Side-chain changes in a minibinder against a 6-phosphogluconate dehydrogenase-like protein

The starting design is an 84-residue, three-helix minibinder that lies across two patches of its target, a 6-phosphogluconate dehydrogenase-like protein or possibly one domain of it. All structures and binding outcomes described here are computer predictions, not measurements.

Target sequence: MSSHPLRQAARFLLGVPTDGINHTLGRMLALAQATPLCFVAVTGPDAGEAMSVLWRRGYDRVEAARRATCRAADEQSDVLLIVGCSTVPDARAAAASTMAMLRPGGALVIDAGAIIDQELRKTLCDDLRTLGLDVEPQAHLSAELLATRPSAKRAAA

Starting binder sequence: MMKALKKVIDDLTDEALSEKQKYIDAGTISWKKVRKVMNKFQRKARKELRKLVKKFKLNDSEDDIDEIINMIADRVMKRYWPML

Predicted starting complex, target first:
Amino acid sequence: MSSHPLRQAARFLLGVPTDGINHTLGRMLALAQATPLCFVAVTGPDAGEAMSVLWRRGYDRVEAARRATCRAADEQSDVLLIVGCSTVPDARAAAASTMAMLRPGGALVIDAGAIIDQELRKTLCDDLRTLGLDVEPQAHLSAELLATRPSAKRAAA
Amino acid sequence: MMKALKKVIDDLTDEALSEKQKYIDAGTISWKKVRKVMNKFQRKARKELRKLVKKFKLNDSEDDIDEIINMIADRVMKRYWPML
């Protein structure tokens, strides 16, 4: 019965889904254990929307990820977000083309909410492992997929 | 309340897209310019939405206002991304 009349009217007028990208990003940032001090790179069809949410959440270092070349360590991000991909091939390609922007030990998070089939999510997780990312065995059960770029021997602690 | 909210949403959207178009026409569009447009949008949207809450004596909170801003911003940003 609780109602927020202005918010509900806005949702009706704008025709938005109940969950919205802001809430999805909140879960993705929590998975990555990100804070506003993090350098966040974003890619995918919804990257623009995600960048706008990050700015509003106080993140000052936000960059649109593009097809990656080698990156100097001080230009690599702490977190890489892939948002809005609706198929496994698109999500795999986005990860493959941009993961060089993520520092070793950093978190890559994929919004896989549009990839409803858990077998397809499992395939995506296997693809991420083939790319060299660490993915937990049951990651495919979640709509947001966390992968970690292994800490290289450079981070020897 | 519905008509007033629709006007606020439409006016904010039109202004943000018009500013985007100016940068595109000038050939100076960049993520820095987009952030500038969206910062201005956010400040104006919050002000206008607070006025509606007060005018109609609504119980929407600041979190509700933030959610509305996010919804409008998503629509505005969807039109930016393909250009960059």
């Amino acid at each position: 019965m609780s109602s927020h009349p202005l918010r509900q009217a806005a949702r009706f007028l704008l025709g938005v889904p109940t969950d919205g990208i802001n809430h999805t990003l909140g879960r993705m940032l929590a998975l990555a254990q990100a804070t506003p001090l993090c350098f966040v790179a974003v890619t995918g069809p919804d990257a623009g929307e995600a960048m706008s949410v990050l700015w509003r959440r106080g993140y000052d270092r936000v960059e649109a990820a593009r097809r990656a070349t080698c990156r100097a360590a001080d230009e690599q991000s702490d977190v890489l977000l892939i948002v809005g991909c609706s198929t496994v091939p698109d999500a795999r390609a986005a990860a493959a083309s941009t993961m060089a922007m993520l520092r070793p030990g950093g978190a890559l998070v994929i919004d896989a909410g549009a990839i409803i089939d858990q077998e397809l999510r499992k395939t995506l997780c296997d693809d991420l492992r083939t790319l060299g990312l660490d993915v937990e065995p049951q990651a495919h059960l979640s709509a947001e997929l966390l992968a970690t770029r292994p800490s290289a021997k450079r981070a020897a602690a | 309340m519905m008509k007033a909210l629709k006007k606020v949403i439409d006016d904010l959207t039109d202004e943000a897209l018009s500013e985007k178009q100016k940068y595109i026409d000038a050939g100076t569009i960049s993520w820095k310019k987009v952030r500038k447009v969206m910062n201005k949008f956010q400040r104006k949207a919050r002000k206008e939405l607070r006025k509606l809450v007060k005018k109609f004596k609504l119980n929407d909170s600041e979190d509700d206002i933030d959610e509305i801003i996010n919804m409008i911003a998503d629509r505005v940003m969807k039109r930016y991304w393909p250009m960059l």

The first patch is the target's N-terminal helix, whose L6, A9, A10 and L13 meet nonpolar residues from the binder's first and third helices. The second, around target M51, W55 and R56, faces the binder's second and third helices. Each mutant is compared with its parent, the best design up to that point.

The first mutant is M2I/L5F/L84D. Binder M2 rests on target A9, F12 and L13, binder L5 on L6, A9, A10 and L13, and the backbone of binder L84 hydrogen-bonds to target R66. The combination is expected to hurt badly. F5 keeps the leucine's partners, but I2 has no stable contact, D84 only grazes R66, and binder I9 leaves target L13 and L14. The bulky ring and branched isoleucine may disturb a close nonpolar fit.

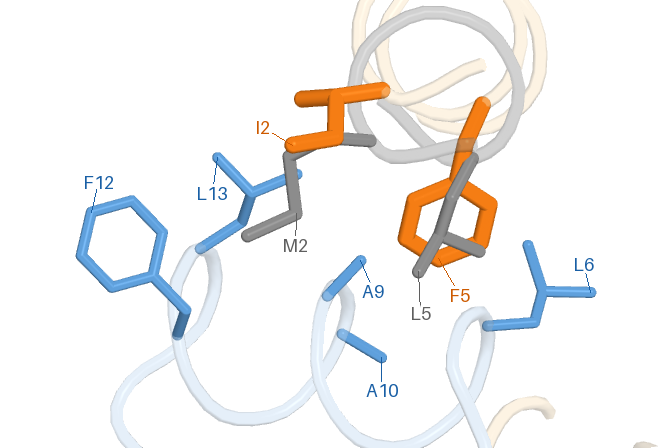
L5F and M2I beside target L6, A9, A10, F12 and L13, with old side chains gray, new ones orange and target residues blue. These views use one predicted model apiece and draw its polar contacts as dashes; some don't hold up in repeat predictions, and the text doesn't count them.

W31V/D74S replaces a tryptophan lying against target G48, M51, W55 and A64, and an aspartate touching target E49. The predicted effect is negative. Although S74 hydrogen-bonds to E49, V31 reaches only M51, which suggests that valine is too small to cover this broad surface.

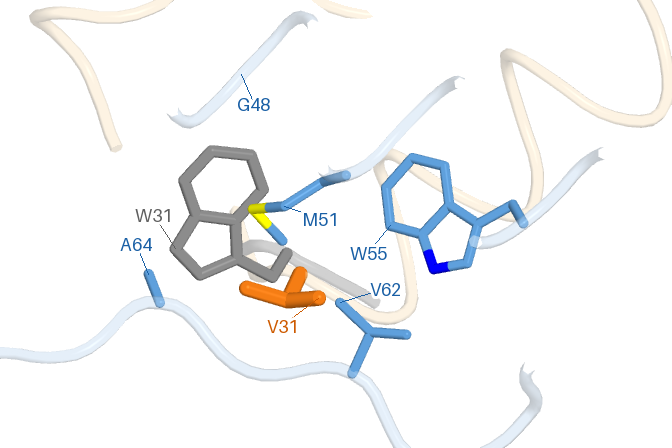
W31V with target G48, M51, W55, V62 and A64.

L5A/L58R/D64Y alters three residues at the target's N-terminal helix: L5 lies along it, L58 touches target P5 and L6, and D64 hydrogen-bonds to target H4 and forms a salt bridge with R7. This is expected to hurt severely, and no reliable binding arrangement emerges. Losing two leucines and a charge pair together is a plausible cause, though their shares cannot be separated.

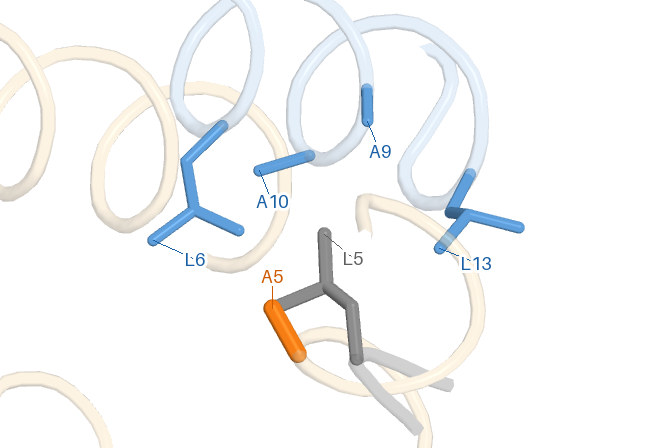
L5A overlaid on the parent's pose, near target L6, A9, A10 and L13.

In R35K/N70D/D74K, the original R35 touches target W55 and pairs with target D60, N70 touches target N22 and hydrogen-bonds to R56, and D74 sits against target E49. These changes are expected to help, and the mutant becomes the parent. K35 preserves the arginine's contacts, while D70 forms a salt bridge with target R56 and K74 another with target D46. Better charge pairing probably contributes, but no single change can be credited.

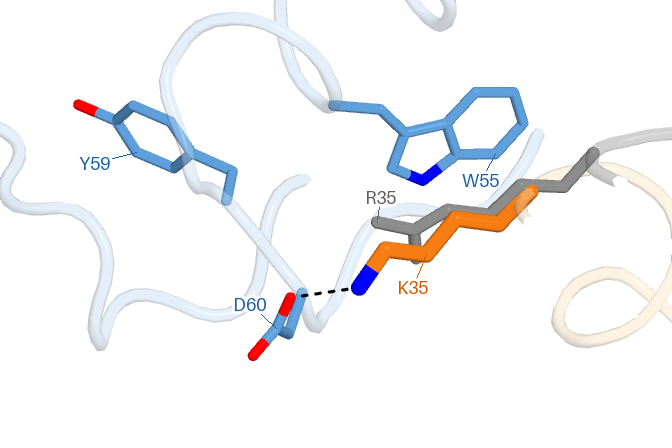
R35K beside target W55, Y59 and D60.

M71K/K74D replaces a methionine packed against target A10, R11, L14 and V16, and restores aspartate in place of the lysine paired with target D46. The predicted effect is positive, and both changes are carried forward. K71 forms a salt bridge with target E49 and hydrogen bonds to T18 and the backbone of D19. D74 accepts hydrogen bonds from the backbone of target G48 and E49. This region seems to reward polar side chains, and the earlier gain may not have depended on K74.

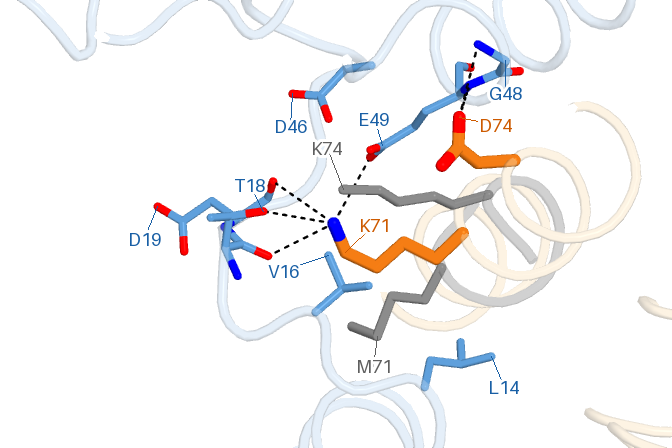
M71K and K74D among target L14, V16, T18, D19, D46, G48 and E49.

I68V/D70N shortens an isoleucine touching target L6, R7 and A10, and neutralizes the aspartate that bonds to target S52 and R56. The predicted effect is strongly negative. V68 no longer reaches R7, and N70 has hydrogen bonds to target N22 and R56 but no salt bridge. Looser packing, the missing charge or both could be responsible.

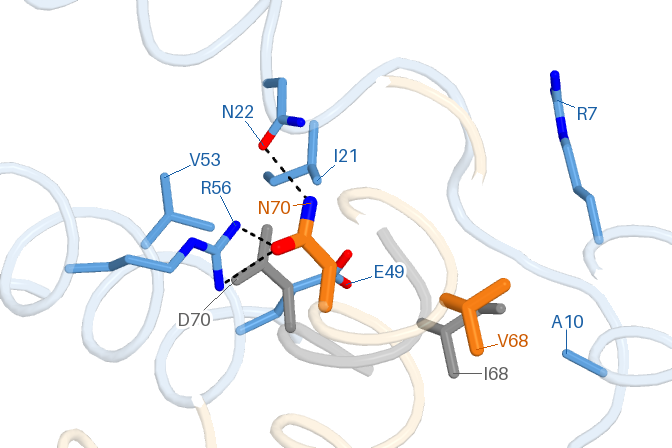
D70N and I68V with target R7, A10, N22, E49 and R56.

A73E/M77F changes an alanine that just brushes target S52 and a methionine resting on target G48, M51 and W55. The pair is expected to hurt greatly, and the binder finds no dependable placement. There are thus no new contacts to explain the result, though E73 would add bulk and another negative charge beside binder D70 and D74.

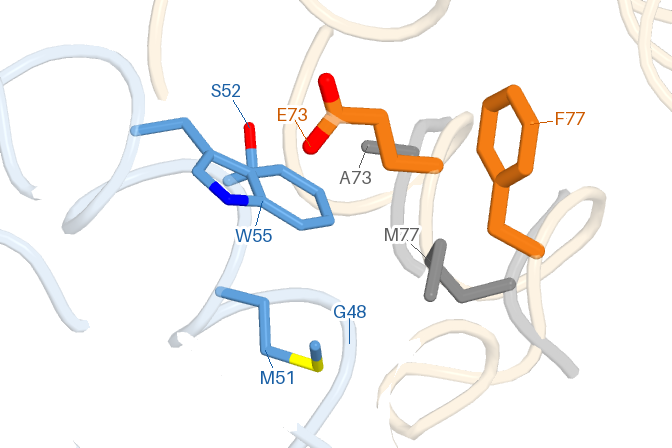
M77F and A73E overlaid on the parent's pose, near target G48, M51, S52 and W55.

M77F/P82Q makes the same change over target G48, M51 and W55, now with the replacement of a proline that has no lasting target contact. This mutant is expected to help and becomes the parent. F77 keeps the methionine's partners and adds target S52, whereas Q82 scarcely meets R66. The ring plausibly fills this patch better, although removing proline may also benefit the binder's helix. Since F77 is tolerated here, A73E is the likelier cause of the previous loss.

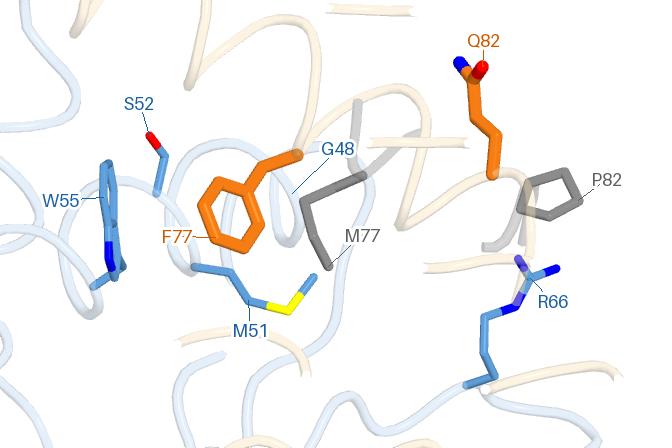
M77F and P82Q with target G48, M51, S52, W55 and R66.

L5R/L84I replaces the leucine covering target L6, A9, A10 and L13, along with the terminal leucine, which now lightly touches target A64 and R66. The predicted effect is negative. The backbone of I84 bonds to R66, but R5 contacts only target P5 and L6, and binder M2 loses A9 and L13. A charged side chain appears to suit this nonpolar face poorly.

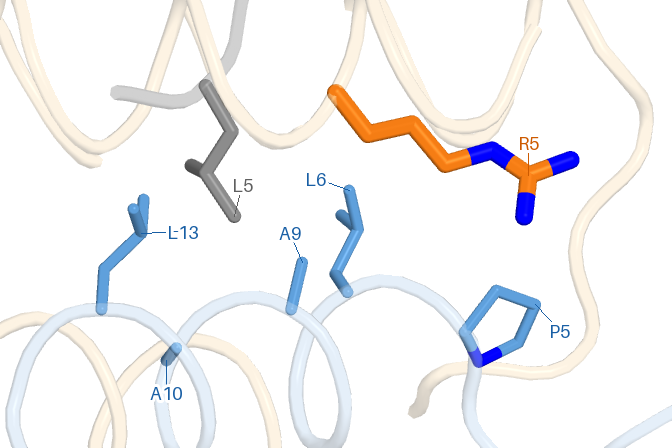
L5R beside target P5, L6, A9, A10 and L13.

L5R/L84R puts arginine in place of the same two leucines, one on the target's N-terminal helix and one near target R66. This is expected to hurt heavily, with no trustworthy complex formed. Only position 84 differs from the preceding mutant, so arginine there fares worse than isoleucine in this setting, perhaps through repulsion from R66.

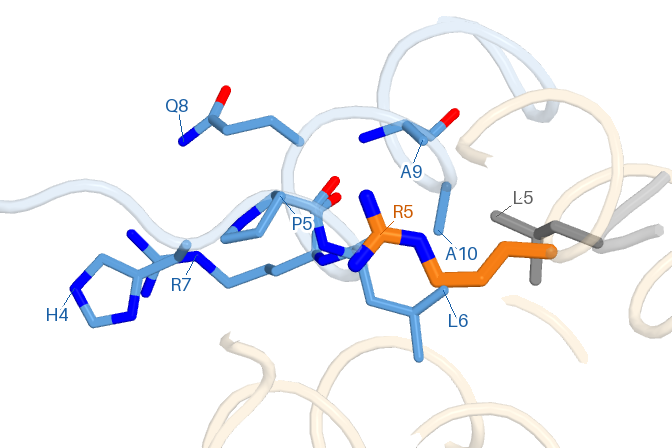
L5R overlaid on the parent's pose, near target P5, L6, R7, A9 and A10.

Q42K/A73S changes two residues that both touch target W55 in the parent. The predicted effect is neutral, and neither change is kept. Both new side chains retain that contact, and S73 adds hydrogen bonds to target S52 and R56. A small polar residue seems to fit here, but its bonds may only replace those otherwise made with water.

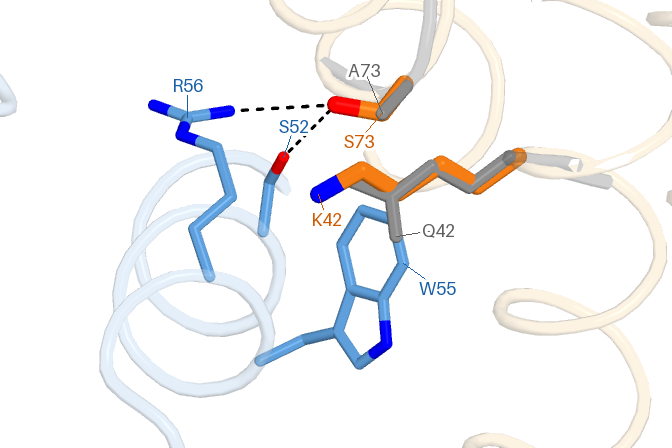
A73S and Q42K with target S52, W55 and R56.

In L58Y/E67Q, the leucine being replaced sits on target P5 and L6, and the glutamate forms salt bridges with target R7 and R11. The predicted effect is sharply negative. The binder shifts position, and neither new residue holds a stable contact. Tyrosine may be too large for the leucine's place, and glutamine lacks the charge to pair with the arginines.

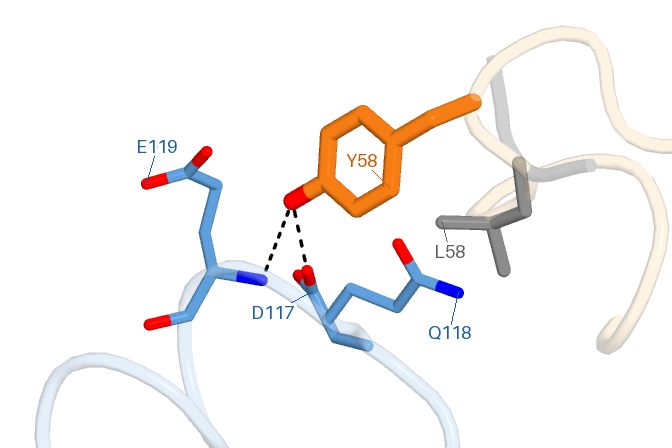
L58Y with the parent binder overlaid on the mutant's pose, near target D117, Q118 and E119.

I72L/F77H alters an isoleucine at the edge of target L14 and the phenylalanine spanning target G48, M51, S52 and W55. A large negative effect is predicted. L72 packs against L14, but H77 retains only G48. The smaller, more polar ring is the likelier cause, as methionine and phenylalanine both reach M51 and W55.

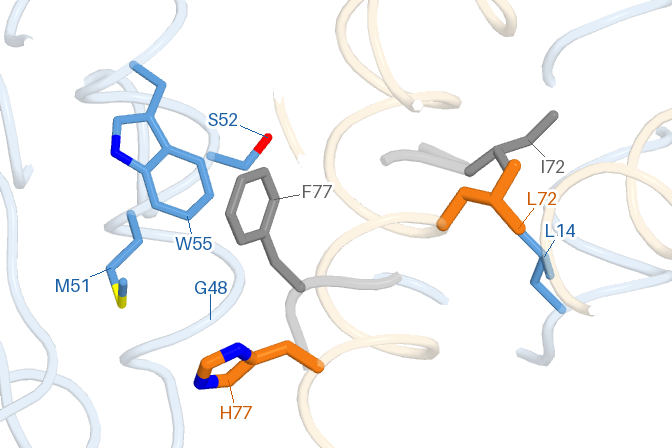
F77H and I72L with target L14, G48, M51, S52 and W55.

E19K/K71N/W81Y involves a glutamate with no steady target partner, a lysine that now touches just target P17, and a tryptophan spread over target T43, G44, A47, G48, M51 and A64 to R66. Predicted binding is about unchanged, so the parent stays. K19 remains uninvolved, and N71 touches target L14 and P17 and bonds to the backbone of G15. Y81 keeps A47, G48, A64 and R66, suggesting that a smaller aromatic ring can suffice, unless N71 offsets a loss.

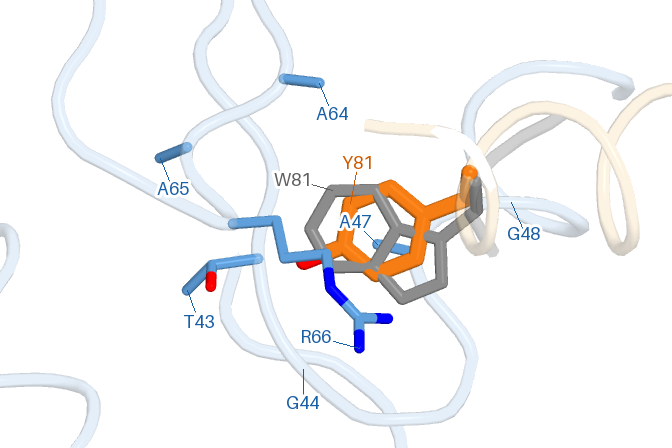
W81Y with target T43, G44, A47, G48, A64, A65 and R66.

Q42M/D74Y replaces the glutamine on target W55 and the aspartate that, in this parent, bonds to target S52 and pairs with R56. The changes are expected to hurt considerably, leaving no credible binding pose. Tyrosine removes a salt bridge and may crowd the site. Its bulk could matter as much as the lost charge, since lysine was tolerated here in an earlier parent, and M42 may also contribute.

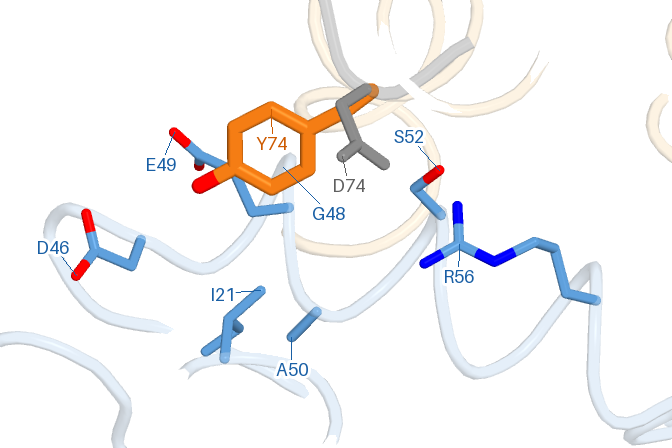
D74Y overlaid on the parent's pose, near target D46, G48, E49, S52 and R56.

K35Y/L52N/D60P changes a lysine bonded to the backbone of target D60, a leucine touching target L6, and the binder's own D60, which hydrogen-bonds to the backbone of target L6 and R7. The predicted effect is very negative, and the complex has no well-defined arrangement. Binder D60 probably caps the start of the target helix, which proline cannot do, while N52 would make the surroundings of L6 more polar. Either could explain the loss, as could Y35.

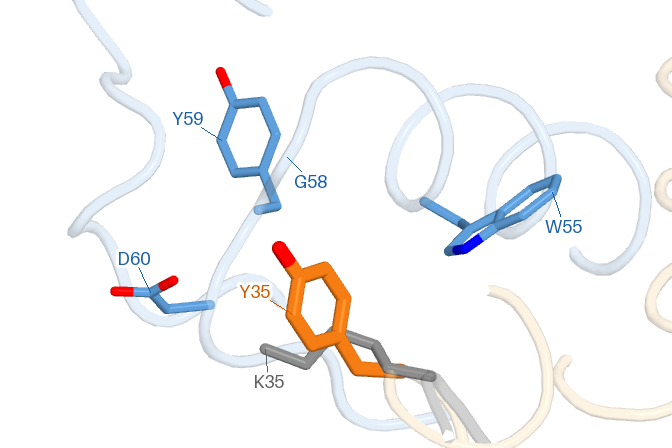
K35Y overlaid on the parent's pose, near target W55, G58, Y59 and D60.

The best design is therefore the one produced by M77F/P82Q. It differs from the start by R35K/N70D/M71K/M77F/P82Q, with position 74 back at aspartate, and is predicted to bind far better, through a confidently modelled interface.

Final binder sequence: MMKALKKVIDDLTDEALSEKQKYIDAGTISWKKVKKVMNKFQRKARKELRKLVKKFKLNDSEDDIDEIIDKIADRVFKRYWQML

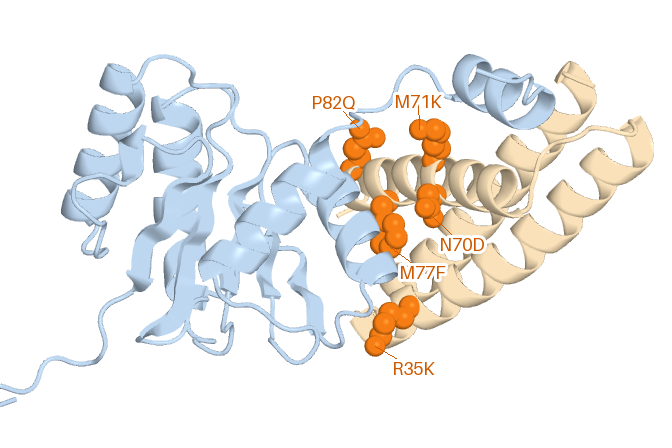
The final complex, with the target pale blue, the binder pale orange and side chains that differ from the start as orange spheres.

Although every change was tested alongside others, the predictions favor a consistent pattern. At the target's N-terminal helix, they favor flexible or aliphatic nonpolar side chains at binder M2, L5, L52, L58 and I68, bordered by binder D60, D64 and E67, which meet the helix backbone and target R7 and R11. At the second patch, they favor large aromatics at binder 31, 77 and 81 around target G48, M51 and W55, aspartates at 70 and 74 facing target R56, a small residue at 73 and a polar one at 71. They argue against replacing L5, shrinking W31 or I68, removing the charges that face the target's arginines, and placing glutamate at 73, tyrosine at 74, histidine at 77 or arginine at 84.